Engineer: The target is a nucleotidyltransferase domain protein from Ruminococcus: MVTLEEMLNDETIQDIIKYAKQYDLDKVVLFGSRAKGIARKFSDYDLLIYGDEPSMLDYYLFLTDEYLSPYSFDVVIDGHYSKELKEEVDNTGVVIYEKVR

The starting binder is a nanobody: QVQLQESGGGLVQPGGSLRLSCAASGSIFSRSAFGWYRQAPGKQREQVATILVEQYIEYADSVKGRFTISRDNAKNTVYLQMNSLKPEDTAVYYCNAKWRTSSGKTEESWGQGTQVTVSS

Predicted starting complex, target first:
């Protein structure tokens, strides 16, 4: 099982968090195989992001269109997910960033 | 800043269709979140549809399956296709844009509105 501490040593996850702060997001949840500790070498980073709409849009466009990485990102925006996805995130998702009030 | 101008409203019979357009000016169209809102006489303005990117769209329950929001980044235009119109859809329809400034603040702009009247 991969701990949160081990996830935070991942340079890509460090960048995900760095840019979440820069774009003023409220929260980022990692889900999918990397959150479950069963990821392969080049498995996607599956992210559910929270924030106001313009901030989420800017982050989405940056991470999917501009960020240079050998990995693929599946960025899901709060409020825009299937019931099945919400259940997966609720069961196995890991909050990797949350804005301090 | 984004300036917005709506068009395409009018009088239509129940069951009819209209396509609203919102022409946007300004350099940040592709980085703006857009929406359509409506206000009927004596009621509060309500959300009809919002679009961030084409795969991230939200609709009010009252219009799901009948209305479609879209954006054309090449034309700097947002559309609302309204099908199966009902008298309760009668309202002034407003286009809205929200964007993040270079300082990180969220700003907002509204169009002037276009009247849609659904009457038998």
């Amino acid at each position: 099982m991969v701990t949160l501490e081990e996830m935070l040593n991942d340079e890509t996850i460090q960048d995900i968090i760095k840019y979440a702060k820069q774009y003023d997001l409220d929260k980022v949840v990692l889900f999918g195989s990397r959150a479950k500790g069963i990821a392969r070498k080049f498995s996607d980073y599956d992210l559910l992001i929270y924030g106001d709409e313009p901030s989420m849009l800017d982050y989405y466009l940056f991470l999917t269109d501009e960020y240079l990485s050998p990995y693929s990102f599946d960025v899901v925006i709060d409020g825009h997910y299937s019931k099945e996805l919400k259940e997966e995130v609720d069961n196995t998702g890991v909050v990797i960033y949350e804005k301090v009030r | 800043q984004v300036q917005l101008q709506e068009s395409g409203g009018g009088l239509v019979q129940p069951g009819g269709s209209l396509r609203l357009s919102c022409a946007a000016s300004g350099s940040i169209f592709s980085r703006s979140a857009f929406g359509w809102y409506r206000q009927a006489p004596g009621k509060q303005r309500e959300q009809v549809a919002t679009i961030l990117v084409e795969q991230y769209i939200e609709y009010a329950d009252s219009v799901k399956g009948r209305f479609t929001i879209s954006r054309d980044n090449a034309k700097n235009t947002v559309y609302l296709q309204m099908n199966s119109l009902k008298p309760e859809d009668t309202a002034v329809y407003y286009c809205n844009a929200k964007w993040r400034t270079s300082s990180g603040k969220t700003e907002e702009s509204w169009g002037q509105g276009t009247q849609v009247t659904v009457s038998s």

Where do they meet?

Analyst: At an acidic site around the target's hydrophobic L57, Y60 and I77. Binder CDR2 covers those residues, CDR1 reaches target D58, and CDR3 lies over target Y23 and P54. Numbering is sequential along each chain, not by antibody convention. Structures and binding changes alike come from a model's predictions, not measurements.

Engineer: Which binds more strongly, the starting nanobody or S32A+Y56R+T106F?

Analyst: The start is predicted to, and remains the working design. The variant cannot be placed reliably. It gives up the ring against target Y60, I77 and H80 and the threonine hydrogen-bonded to target D52, so either loss might matter.

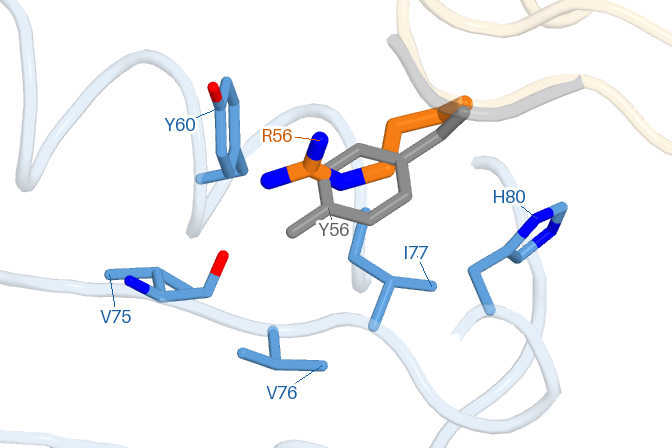
Y56R overlaid on the earlier pose near target Y60, I77 and H80, with the old side chain gray, the new orange and the target blue. These views use one predicted model apiece and draw its polar contacts as dashes; the text follows the consensus of the predictions, so the two can differ.

Engineer: Should R31Y+S32F+Y56F enhance or reduce affinity?

Analyst: It is expected to reduce it. The pose becomes uncertain. Losing binder R31's salt bridge to target D58 is a plausible cause, but no edit is isolated.

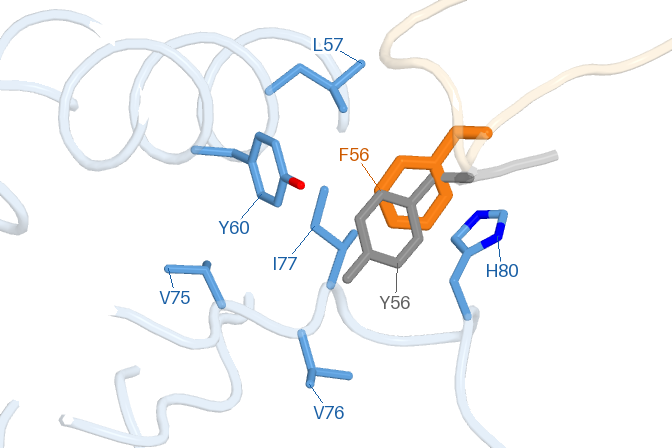
Y56F beside target Y60, V75, I77 and H80.

Engineer: Is L52F+E58D good or bad for binding?

Analyst: Bad, by prediction, with no dependable pose. Binder L52 fits against target E53, L57 and I77, where a ring may be too bulky. E58D keeps a negative charge at a position near target E53.

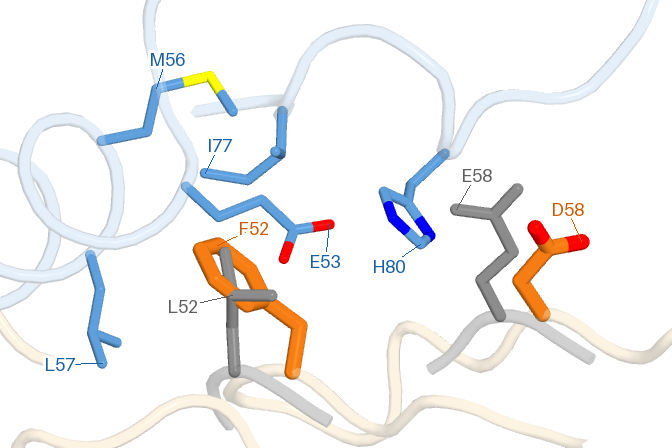
L52F+E58D beside target E53, L57, I77 and H80.

Engineer: Is R31L+L52W+Y56P beneficial, detrimental or neutral?

Analyst: Detrimental in the model, which leaves the pose unresolved. The charge facing target D58 and the ring against target Y60 both go, while tryptophan may crowd the leucine's space.

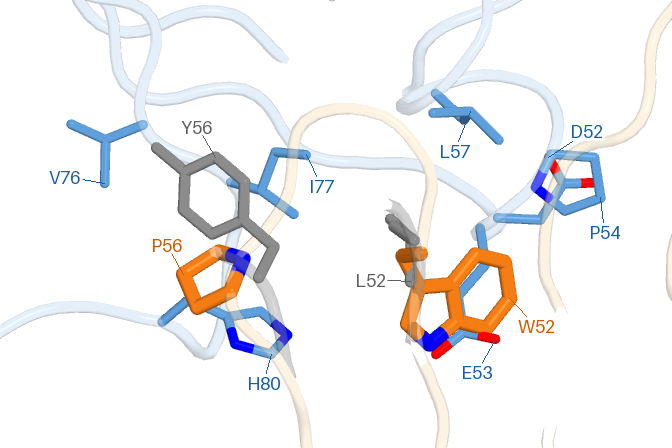
Y56P+L52W overlaid on the earlier pose near target E53, L57 and I77.

Engineer: How does A33V rank against the working design?

Analyst: It is predicted to bind more strongly and becomes the working design. Alanine only grazes target E53 and L57, whereas valine rests against both and against target P54. Its extra methyl groups probably fill a gap.

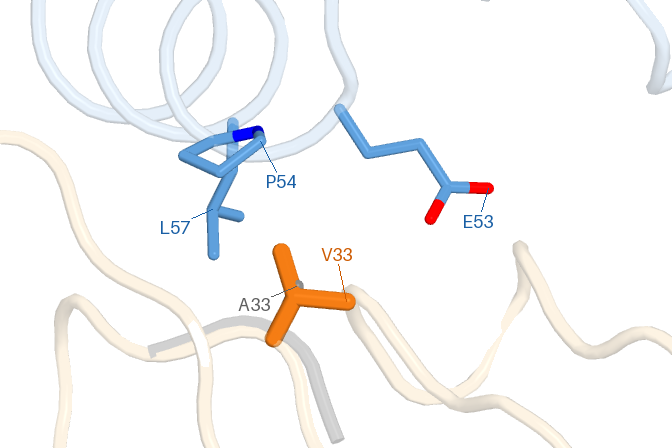
A33V beside target E53, P54 and L57.

Engineer: Is L52T likely to raise or lower affinity?

Analyst: It is expected to lower it sharply. No reliable pose emerges. Threonine is shorter and more polar, and probably cannot replace leucine's packing against target E53, L57 and I77.

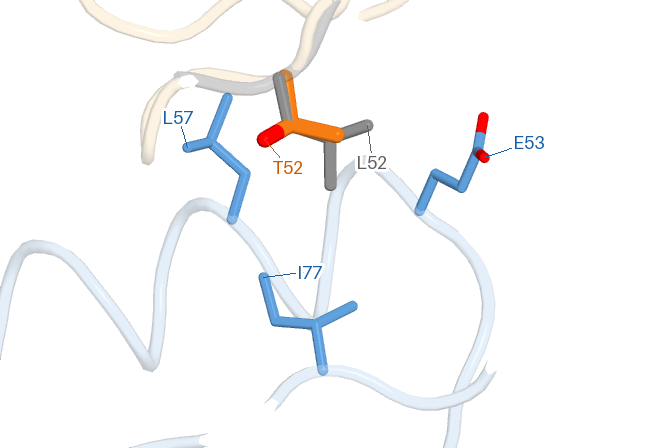
L52T overlaid on the earlier pose near target E53, L57 and I77.

Engineer: Good or bad for binding: S30R+E58T?

Analyst: Predicted to be good, so both carry forward. Where serine brushes target L61, arginine reaches a salt bridge with target D65. E58T removes a like charge near target E53 and adds a hydrogen bond to target H80. Either could suit this acidic surface.

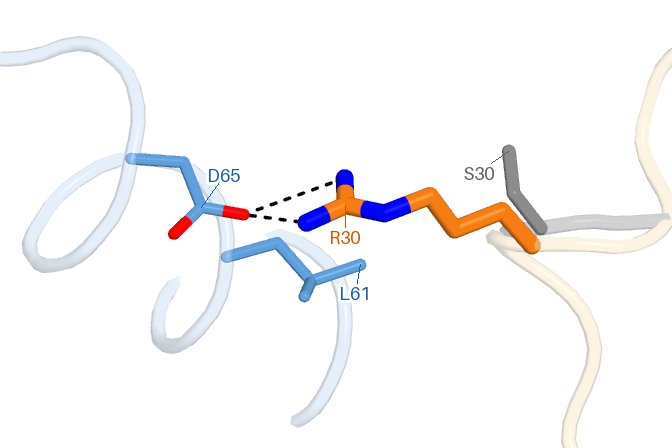
S30R beside target L61 and D65.

Engineer: Which label fits V53E: beneficial, detrimental or neutral?

Analyst: Detrimental, as modelled. Glutamate still lies against target Y60, but binder L52 loses its packing with target L57. Adding an acid at an acidic site may unsettle the loop.

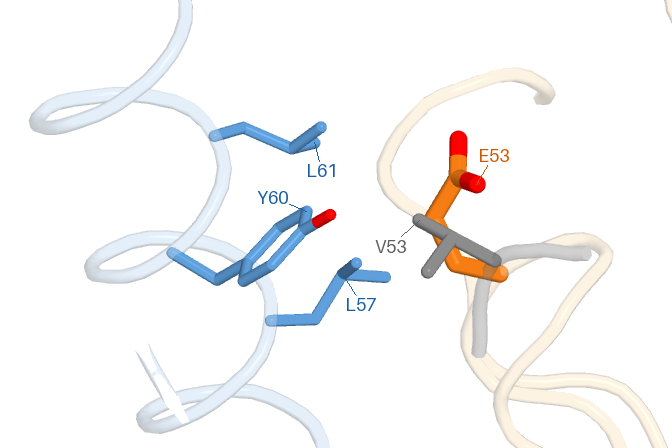
V53E beside target L57, Y60 and L61.

Engineer: Which binds more tightly, V53T+Q55R+Y56F or the working design?

Analyst: The variant is predicted to, and takes over. Q55R trades a hydrogen bond to target Y60 for a salt bridge with target D74 and a hydrogen bond to target V75's backbone. Y56F gives up its own bond to that backbone but keeps its ring packing, and V53T preserves contact with target Y60. The new charge pair may explain the gain, though it is not isolated.

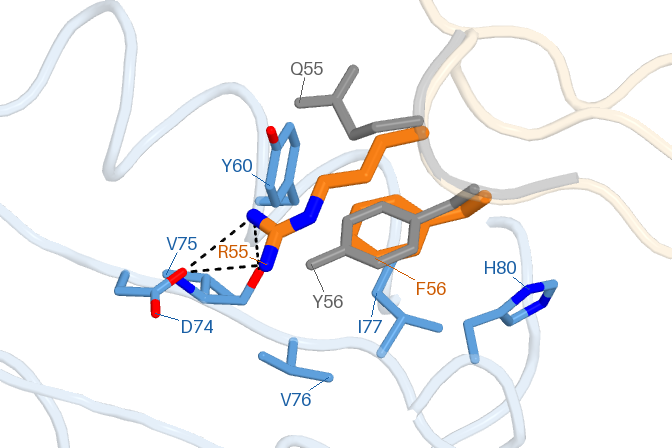
Y56F+Q55R beside target Y60, D74, V75 and H80.

Engineer: Would L52S enhance or reduce affinity?

Analyst: A large reduction is expected. Serine hydrogen-bonds to target E53 and still meets target L57, but loses target I77, while binder R55 loses its bond to target V75. A polar contact apparently cannot repay the missing hydrophobic bulk.

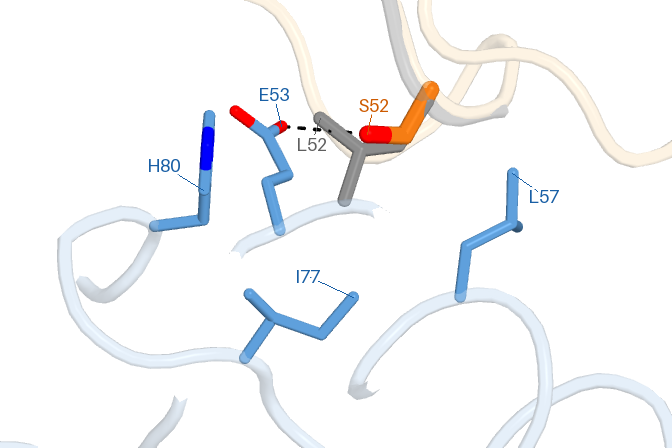
L52S beside target E53, L57 and I77.

Engineer: Is S103G good or bad for binding?

Analyst: Neither, by prediction, so the working design stands. Neither serine nor glycine holds a lasting target contact at this CDR3 position.

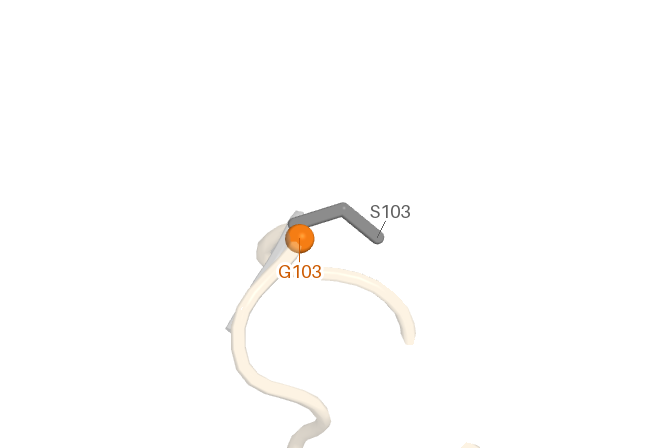
S103G, with no target residue close enough to draw.

Engineer: How would you label S32L+F34V+S103G?

Analyst: Beneficial in the model, and all three are kept. The contacts do not explain why: binder position 32 still only skims target L57, and the other two have no steady contact before or after. Since S103G alone looks neutral, a change in CDR1's shape is one possibility.

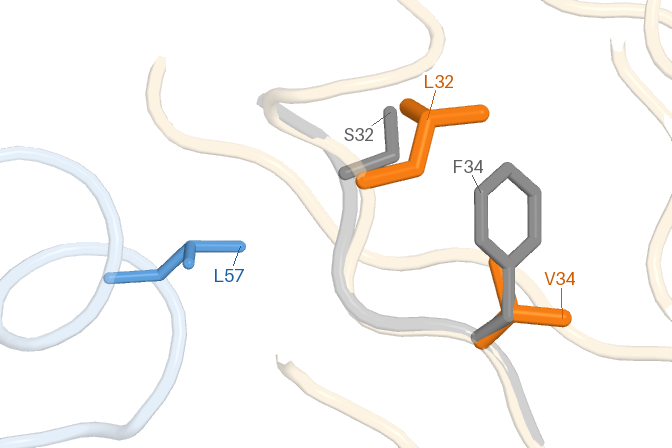
S32L+F34V with target L57.

Engineer: Rank R31D+I57S+R100L against the working design.

Analyst: The working design is predicted to bind far more strongly. The variant's placement is uncertain. R31D puts an acid where target D58 had a positive partner, and R100L removes the side chain hydrogen-bonded to target S55. Both seem likelier causes than losing binder I57's glancing contact with target H80.

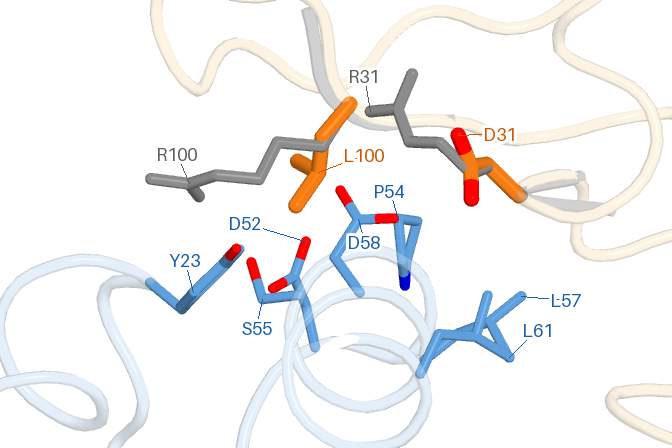
R100L+R31D overlaid on the earlier pose near target Y23, S55 and D58.

Engineer: Is R30H+R100Y affinity-enhancing or affinity-reducing?

Analyst: Expected to be strongly reducing, with no trustworthy pose. Histidine, shorter and mostly neutral, is unlikely to keep the salt bridge to target D65. Tyrosine may also fit poorly where arginine lies against target Y23 and S55.

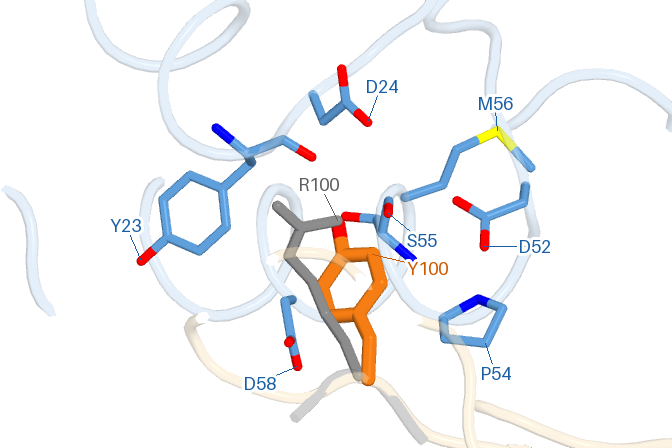
R100Y overlaid on the earlier pose near target Y23, P54 and S55.

Engineer: Good or bad: R31S+R55K+T58P?

Analyst: Very bad for predicted binding. The salt bridges to target D58 and D74 vanish, as do the bond to target V75 and binder L52's packing on target L57. Lysine keeps the charge but may lack arginine's reach. Proline packs against target H80, which threonine by now only brushes, yet that seems insufficient.

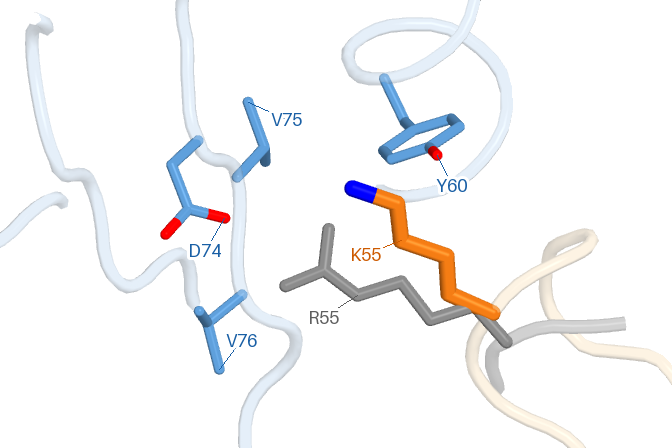
R55K beside target Y60, D74 and V75.

Engineer: Beneficial, detrimental or neutral: R30K+R31L?

Analyst: Predicted to be highly detrimental. The pose is unresolved. Leucine cannot form a salt bridge with target D58, and whether lysine could stand in at target D65 cannot be separated from that loss.

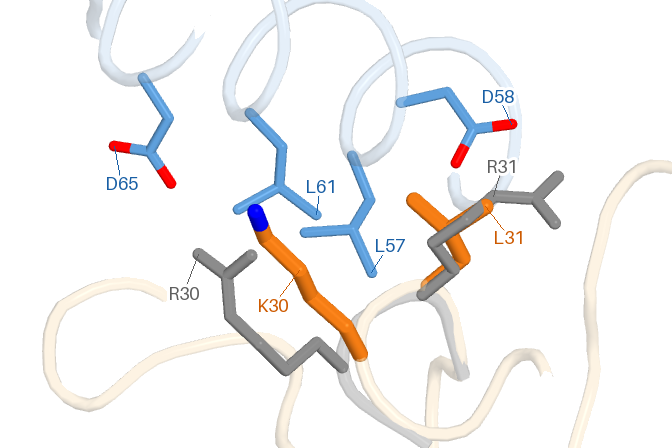
R30K+R31L overlaid on the earlier pose near target D58 and D65.

Engineer: Which is stronger, L32R+R55F+T58D or the working design?

Analyst: The working design, by a wide predicted margin. Phenylalanine loses the links to target D74 and V75 and merely grazes target Y60. The other edited positions keep faint contacts with target L57 and H80. Binder R31 gains a salt bridge to target E66, apparently too little compensation.

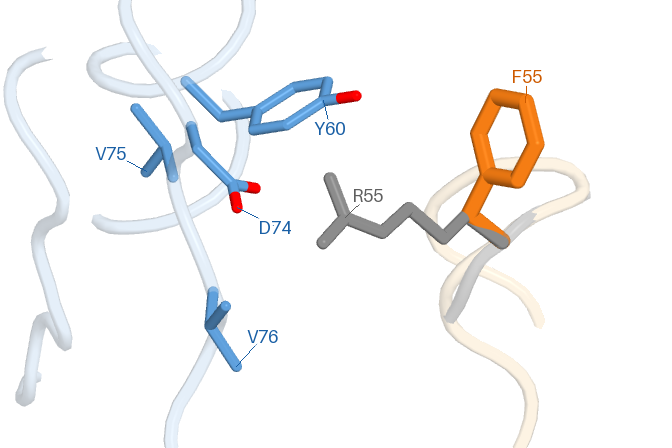
R55F beside target Y60, D74 and V75.

Engineer: Should V33M+W99V+R100Y raise or lower affinity?

Analyst: A steep drop is expected, and no pose is dependable. Methionine may overfill valine's space against target E53, P54 and L57. The design also replaces binder W99, which skims target P54, and the arginine bonded to target S55, so the cause is unclear.

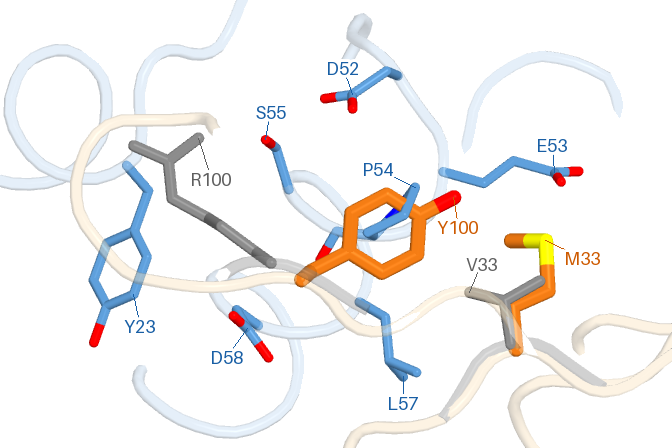
R100Y+V33M overlaid on the earlier pose near target Y23, P54, S55 and L57.

Engineer: Is R100Y alone good or bad for binding?

Analyst: Very bad, the model predicts. This edit is enough to leave the pose uncertain. A rigid, neutral ring probably cannot reproduce arginine's packing along target Y23 and S55, its hydrogen bond to that serine, or its charge.

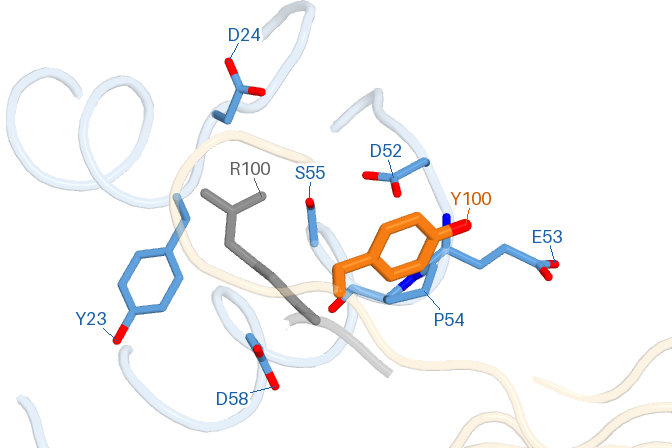
R100Y overlaid on the earlier pose near target Y23, S55 and D58.

Engineer: Which design is best overall?

Analyst: The one carrying S30R+S32L+A33V+F34V+V53T+Q55R+Y56F+E58T+S103G, with a confidently modelled interface and far better predicted binding than the start: QVQLQESGGGLVQPGGSLRLSCAASGSIFRRLVVGWYRQAPGKQREQVATILTERFITYADSVKGRFTISRDNAKNTVYLQMNSLKPEDTAVYYCNAKWRTSGGKTEESWGQGTQVTVSS

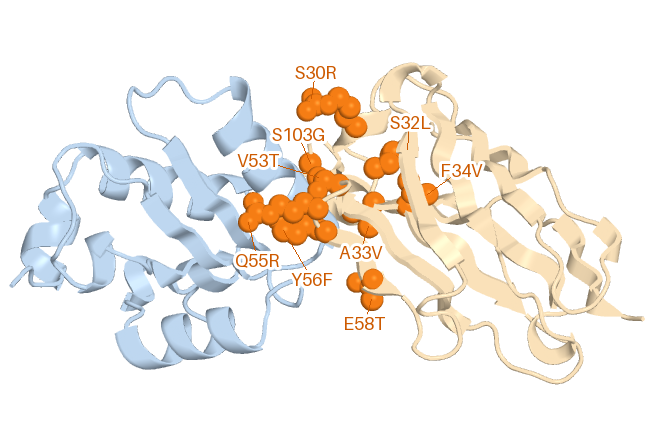
The final complex, with the target pale blue, the binder pale orange and side chains that differ from the start as orange spheres.

Engineer: What does this target want from a binder?

Analyst: The predictions favor a closely fitted hydrophobic center edged with arginines. In the center, binder V33 and L52 cover target L57 and its neighbors, binder F56 lays a ring against target Y60, V76, I77 and H80, and a small, uncharged residue at binder position 53 meets target Y60.

Around it, binder R30, R31 and R55 pair with target D65, D58 and D74, respectively. Binder R100 lies against target Y23 and S55, and binder T106 hydrogen-bonds to target D52. Single edits support the binder's V33, L52 and R100 most directly, while the case for the other arginines rests on combined edits.

On the binder, the predictions argue against small polar residues at 52, an acid at 53 and tyrosine at 100, and less directly against large rings at 52 or replacing the salt-bridging arginines.